Biochemist: The target is a DUF5082 domain-containing protein from Enterococcus.

Target sequence: MAKKDKALEKQKIRNRYNPSITSLRSKRDRLVEEIERLKLKQISVEHNIVSFNSQYEEYGTMMDTADKNLKDPKSLKGNFMLNVNENMHLHILDKGFRVKKIMEDCQGRMKDGQKKLEEKIEELQSELNSTMIRIEDEINLMNFELNLVDWG

Starting binder: DEPFRELLEALEELIEAIRELIEAIRENKDEAGEPMVKIFEEIIENLEKIIKLAEKQIEQLEDIRDDFEDDDDD

Predicted structure:
């Protein structure tokens, strides 16, 4: 008869703590995976912001070149080129200016998204740290109870 | 994503206007000259790259929004 079997009492303590420890470890693993996923997204977002800024600069240069070529006196000869120049100035350069303003709005939106992503990563890292502390605390509490059985 | 969708629309309108100009210039090639056609063709190529970047940004921003807003059970 094992009624004073310390091994049985210790197993009851482990059975009481193990579900909580297992649940916390599962949460830890999910947080690690999500943080890694978001960090990869962060790299992609940064690359796209840099590329978009480079394209914004190239867009400005190409539109400036078009404007200069339409204003060149040599390109204004003949009724056809005068009509092309007037139509282009009214339609293409206006549309180009609008695109530039929208691209600036897009740049702001991307920086806002990058900031939100950074804030989410920091939030998850804080939750991961708290979860790891809780795991350690549960294990220490379990070990304290196991030691009490050895002394009682 | 509204500004990225506006950008797609604005770029497509600009590209169409430039294509109409290129066609008009090609029909009068002796007066306008090939260098002008080349300048506008380069602008279209760059605008198409910007369209692809804008589409990519819509996808990434939608993913970011989904990650942060899917906890809201409206």
């Amino acid at each position: 008869m094992a009624k004073k079997d310390k091994a049985l009492e210790k197993q009851k303590i482990r059975n009481r703590y193990n579900p909580s420890i297992t649940s916390l470890r599962s949460k830890r693993d999910r947080l690690v995976e999500e943080i890694e996923r978001l960090k990869l997204k962060q790299i992609s977002v940064e690359h796209n912001i840099v590329s978009f800024n480079s394209q914004y600069e190239e867009y400005g240069t190409m539109m400036d070149t078009a404007d200069k070529n339409l204003k060149d006196p040599k390109s204004l000869k003949g009724n056809f080129m005068l009509n092309v120049n007037e139509n282009m100035h009214l339609h293409i350069l206006d549309k180009g200016f609008r695109v530039k303003k929208i691209m600036e709005d897009c740049q702001g939106r991307m920086k806002d998204g990058q900031k939100k992503l950074e804030e989410k990563i920091e939030e998850l890292q804080s939750e991961l740290n708290s979860t790891m502390i809780r795991i350690e605390d549960e294990i220490n509490l379990m070990n304290f109870e196991l030691n009490l059985v050895d002394w009682g | 994503d509204e500004p990225f969708r506006e950008l797609l629309e604005a770029l497509e309108e600009l590209i169409e206007a430039i294509r109409e100009l290129i066609e008009a210039i090609r029909e009068n090639k002796d007066e306008a000259g090939e260098p002008m056609v080349k300048i506008f063709e380069e602008i279209i190529e760059n605008l198409e790259k910007i369209i692809k970047l804008a589409e990519k940004q819509i996808e990434q921003l939608e993913d970011i929004r989904d990650d942060f807003e899917d906890d809201d059970d409206d």

All structures and binding outcomes here are computed predictions, not measurements.

What happens with asparagine in place of the binder's Asp67?

Structural biologist: Predicted binding is about the same, so the starting design remains the incumbent, the design to beat. Aspartate, on the binder's second helix, forms salt bridges with the target's Arg37 and Lys41 but sits near like-charged Glu34. Asparagine instead hydrogen-bonds to Ser44, Asn48 and, through backbone, Lys41, apparently an even trade.

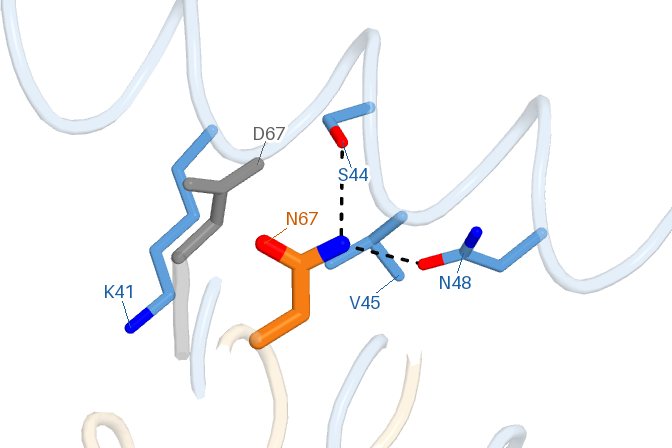
Asparagine (orange) in place of Asp67 (gray, overlaid on the new pose), with target Lys41, Ser44, Val45 and Asn48 (blue). Dashes in these pictures mark polar contacts in a single prediction; the text goes by what most predictions agree on, which may be fewer bonds.

Biochemist: And alanine in place of Lys49, on the same helix?

Structural biologist: That is a poorer predicted binder and is dropped. Lysine only grazes the target's Gln55, while alanine rests against Met62. These contacts don't explain the loss.

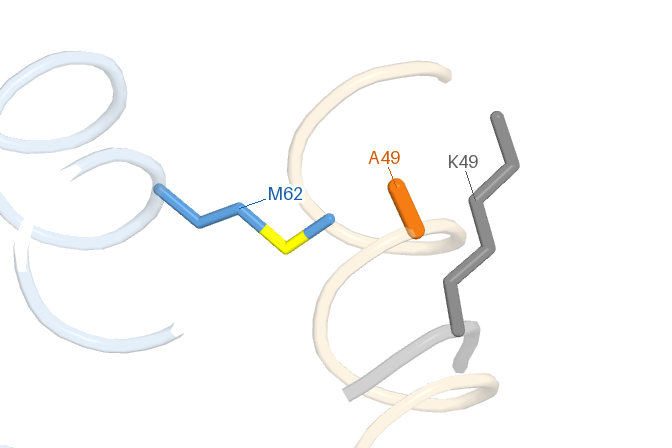
Alanine in place of Lys49, overlaid, with target Met62.

Biochemist: What about histidine in place of Met36?

Structural biologist: The step is computed to be neutral, so methionine stays. From the second helix it lies against the target's hydrophobic Leu70 and Met81, whereas the more polar histidine just skims Lys74 and Lys77. New contacts elsewhere, including binder Phe40 with target Phe80, may compensate.

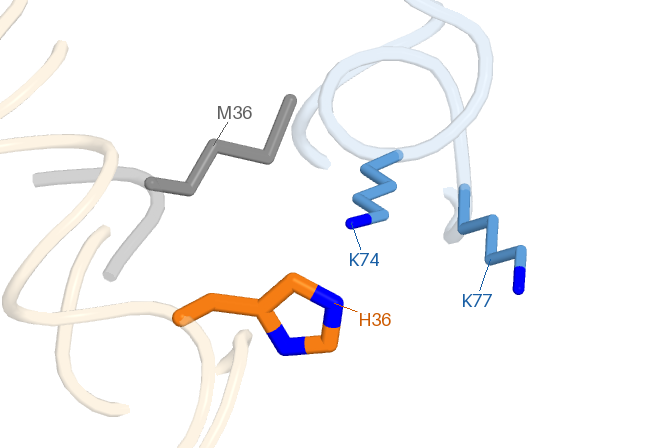
Histidine in place of Met36, overlaid, with target Lys74 and Lys77.

Biochemist: How does leucine in place of Gln60 fare?

Structural biologist: It is predicted to improve binding and becomes the incumbent. Glutamine, on the second helix, hydrogen-bonds to the target's Ser44 and Asn48; leucine settles against Ser44 and Val45. Covering the nonpolar valine may be worth more than those bonds, for which water competes. Salt bridges also appear from binder Glu13 and Asp63 to target Lys95 and Lys41, respectively.

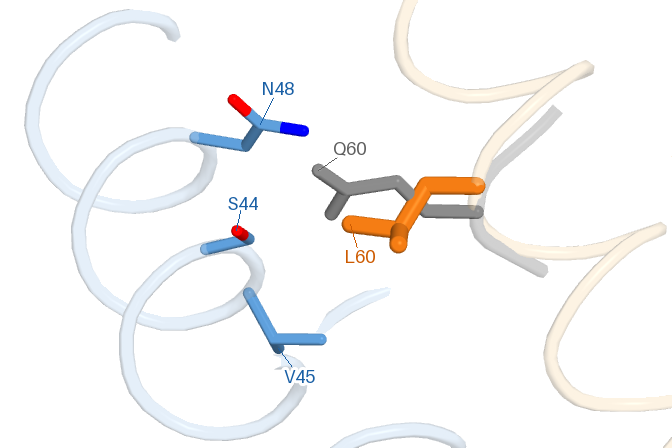
Leucine in place of Gln60, with target Ser44, Val45 and Asn48.

Biochemist: Keeping Leu60, what does leucine in place of Phe68 do?

Structural biologist: The modelled interaction hardly changes, and phenylalanine stays. Late in the second helix, either residue leans on the target's Lys116 and Lys120, suggesting that their long hydrocarbon stems need no aromatic partner.

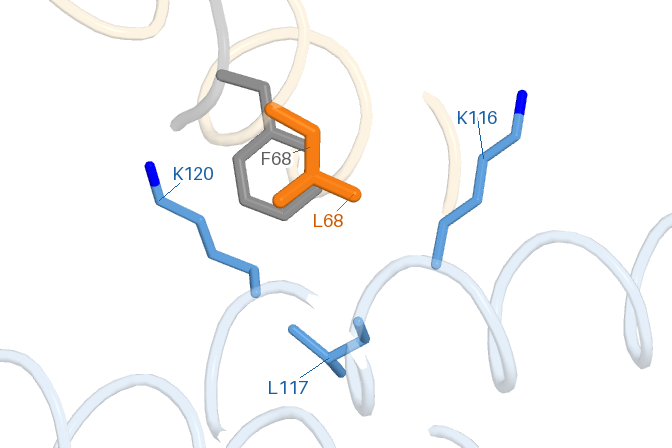
Leucine in place of Phe68, with target Lys116, Leu117 and Lys120.

Biochemist: On the binder's first helix, what about methionine in place of Leu14?

Structural biologist: It is level by the score and isn't kept. Both reach the target's Tyr59, Lys95 and Gly96, but methionine exchanges Ile92 and Val99 for Met63. This patch seems to accept either hydrophobic shape.

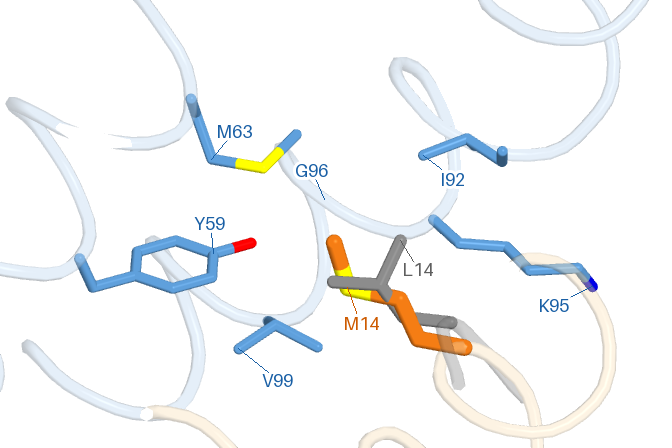
Methionine in place of Leu14, with target Tyr59, Met63, Ile92, Lys95, Gly96 and Val99.

Biochemist: And isoleucine in place of Pro3, in the opening loop?

Structural biologist: Predicted binding holds steady, so the incumbent stands. Isoleucine retains proline's contacts with the target's Asp105, Cys106 and Arg109 and adds Ile102. Losses elsewhere, including binder Asp71's salt bridge to target Lys120, may offset that.

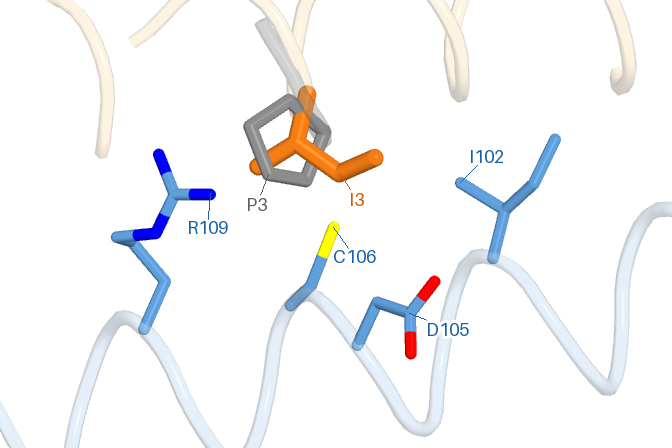
Isoleucine in place of Pro3, with target Ile102, Asp105, Cys106 and Arg109.

Biochemist: What comes of isoleucine in place of Met36?

Structural biologist: A computed tie, so methionine stays again. In the incumbent it only brushes the target's Asn69, Ser75 and Met81. Isoleucine sits more firmly against Asn69, but a polar partner probably offers it little.

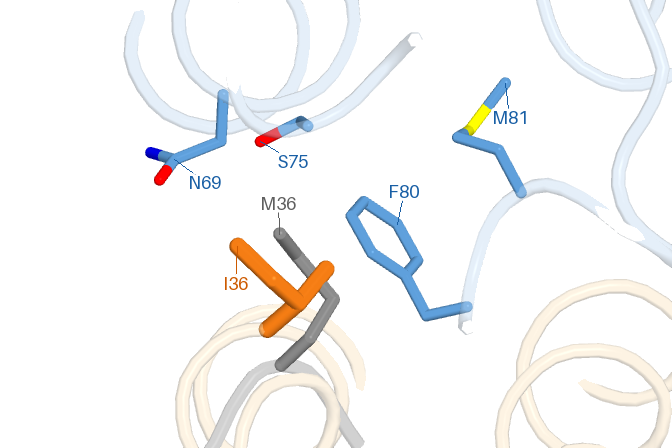
Isoleucine in place of Met36, with target Asn69, Ser75, Phe80 and Met81.

Biochemist: How about a charge reversal, lysine in place of Glu6?

Structural biologist: The swap makes no clear predicted difference and is set aside. Both first-helix residues touch the target's Ile102, presumably through their carbon stems, whatever the charge at the tip.

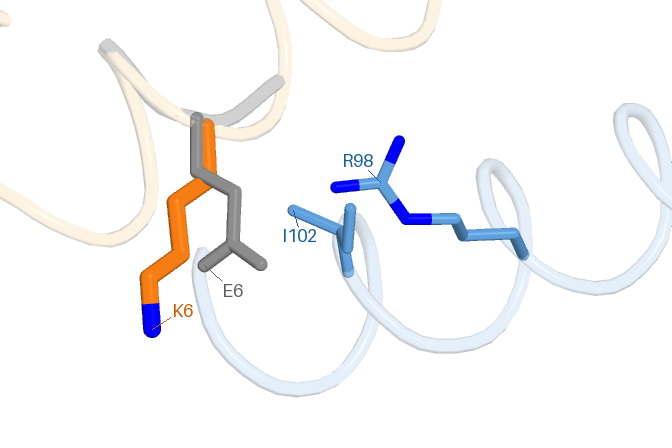
Lysine in place of Glu6, with target Arg98 and Ile102.

Biochemist: And phenylalanine in place of Leu47?

Structural biologist: It roughly matches the incumbent by the score, so leucine remains. Midway along the second helix, both meet the target's Tyr59, and the larger ring finds no additional partner.

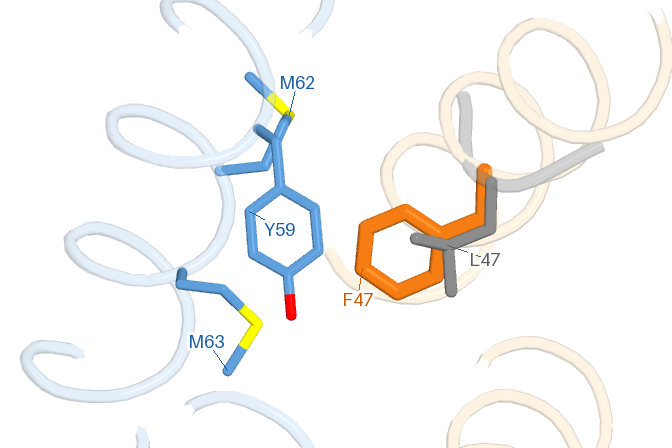
Phenylalanine in place of Leu47, with target Tyr59, Met62 and Met63.

Biochemist: What about phenylalanine in place of Leu21?

Structural biologist: The modelled interaction gets stronger, making this the incumbent. Leucine, on the first helix, contacts the target's Met88 and Ile92. With phenylalanine the binder repositions, and the ring lies among Tyr59, Met63, Ile92, Lys95, Gly96 and Val99, largely the patch that binder Leu14 occupied. Glycine's lack of a side chain plausibly leaves room for a ring in these mostly nonpolar surroundings. Other contacts change too, with binder Glu6 gaining a salt bridge to target Arg109, so the benefit may reflect the whole new arrangement.

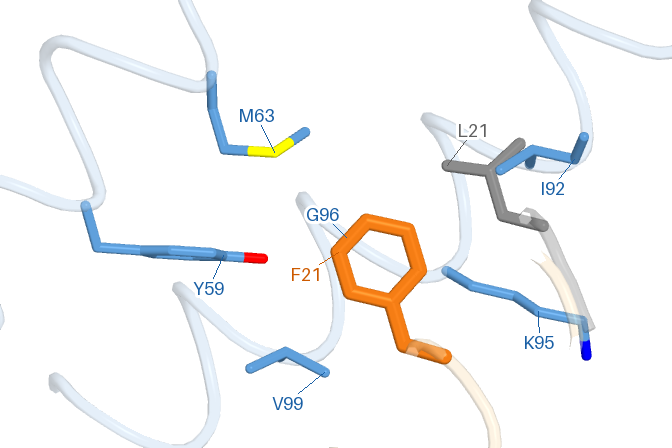
Phenylalanine in place of Leu21, overlaid, with target Tyr59, Met63, Ile92, Lys95, Gly96 and Val99.

Biochemist: With Phe21 and Leu60 carried forward, how does proline in place of Glu31 do?

Structural biologist: It is computed to be unfavorable and is discarded. Glutamate scarcely reaches the target's Met88, and proline has no lasting contact. Yet the binder moves, losing the bridge from its Glu6 to target Arg109. Proline cannot donate a backbone hydrogen bond, so it may distort the first helix.

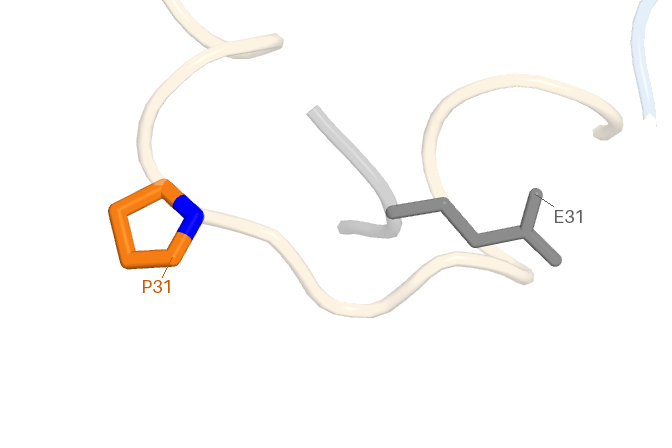
Proline in place of Glu31, overlaid, with no target residue near enough to draw.

Biochemist: What does lysine in place of Glu6 do in this incumbent?

Structural biologist: Predicted binding is again essentially unchanged, and glutamate stays. This time the swap removes the salt bridge to the target's Arg109, which lysine merely grazes. That bridge therefore seems to contribute little.

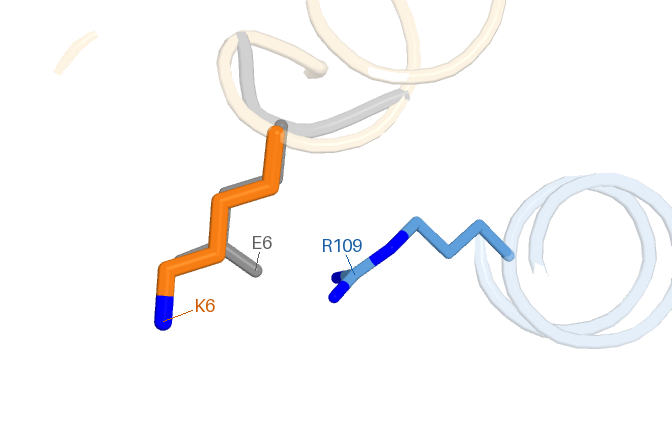
Lysine in place of Glu6, with target Arg109.

Biochemist: And serine in place of Lys49?

Structural biologist: The step is neutral by the score and isn't adopted. Lysine now lies along the target's Gln55, which serine hardly reaches. A long side chain thus looks dispensable here, although alanine was unfavorable in the earlier design.

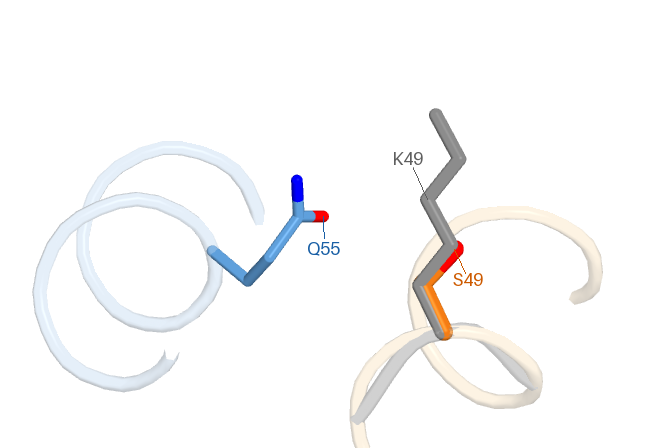
Serine in place of Lys49, with target Gln55.

Biochemist: How about methionine in place of Leu47?

Structural biologist: It is a comparable predicted binder, so the incumbent holds. Methionine keeps the contact with the target's Tyr59, as phenylalanine did, suggesting that various sizeable hydrophobic residues serve.

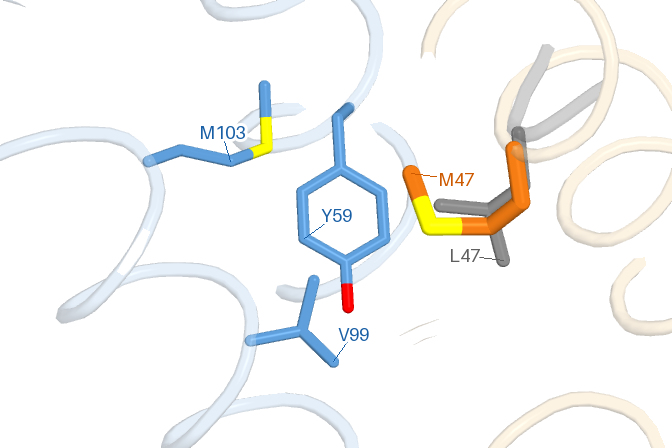
Methionine in place of Leu47, with target Tyr59, Val99 and Met103.

Biochemist: And proline in place of Ile25?

Structural biologist: That is predicted to impair binding and is rejected. Isoleucine has only a glancing contact with the target's Ile92, and proline has no steady one. The binder shifts, and its Glu6 and Leu7 lose target Arg109. As at position 31, a disturbed first helix is a plausible cause.

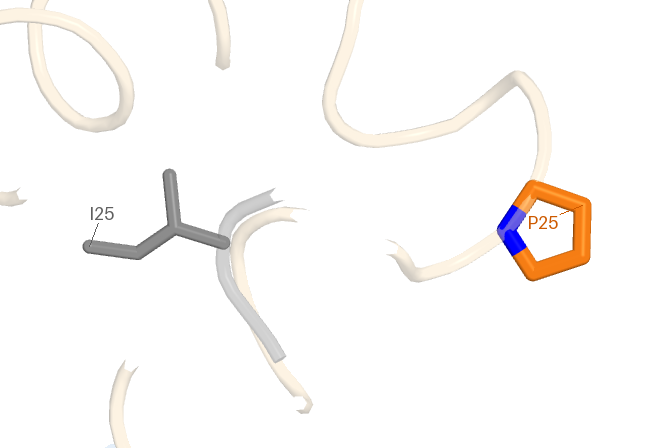
Proline in place of Ile25, overlaid, with no target residue near enough to draw.

Biochemist: Which design is best overall?

Structural biologist: The one with leucine in place of Gln60 and phenylalanine in place of Leu21. It is far superior to the start by the score, and its interface is confidently predicted.

Final binder: DEPFRELLEALEELIEAIREFIEAIRENKDEAGEPMVKIFEEIIENLEKIIKLAEKQIELLEDIRDDFEDDDDD

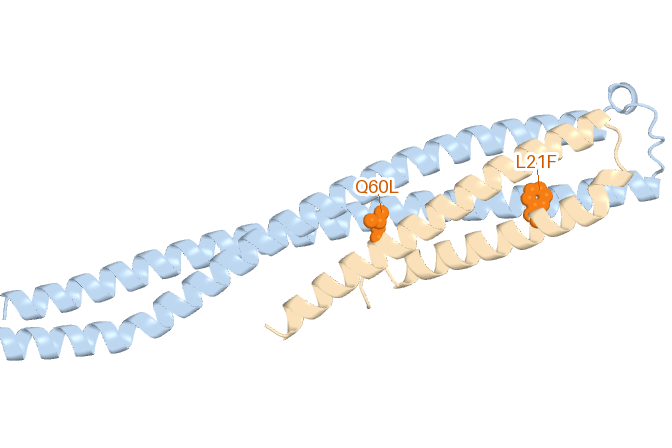
The final complex, with the target pale blue, the binder pale orange, and its Phe21 and Leu60 side chains as orange spheres.

Biochemist: So what does this target want from a binder?

Structural biologist: The predictions favor two helices presenting a long hydrophobic face. The clearest preferences are an aromatic ring at binder position 21, beside target Tyr59, Gly96 and Val99, and leucine over glutamine at 60, against target Ser44 and Val45. Binder Leu14, Ile50 and Leu53 gather around target Phe52, while binder Asn46 and Gln57 hydrogen-bond to target Gln55 and Asn48, though no swap tests these contacts in the final pose.

Binder positions 47 and 68 tolerate other sizeable hydrophobic residues, and position 6 takes either charge. The binder's Asp63, Asp67 and Asp71 pair with basic target residues, though Asp67's charge was dispensable in the starting design. The predictions argue against alanine at 49, at least in that design, and against proline at 25 or 31 in the first helix, even though those positions hardly meet the target.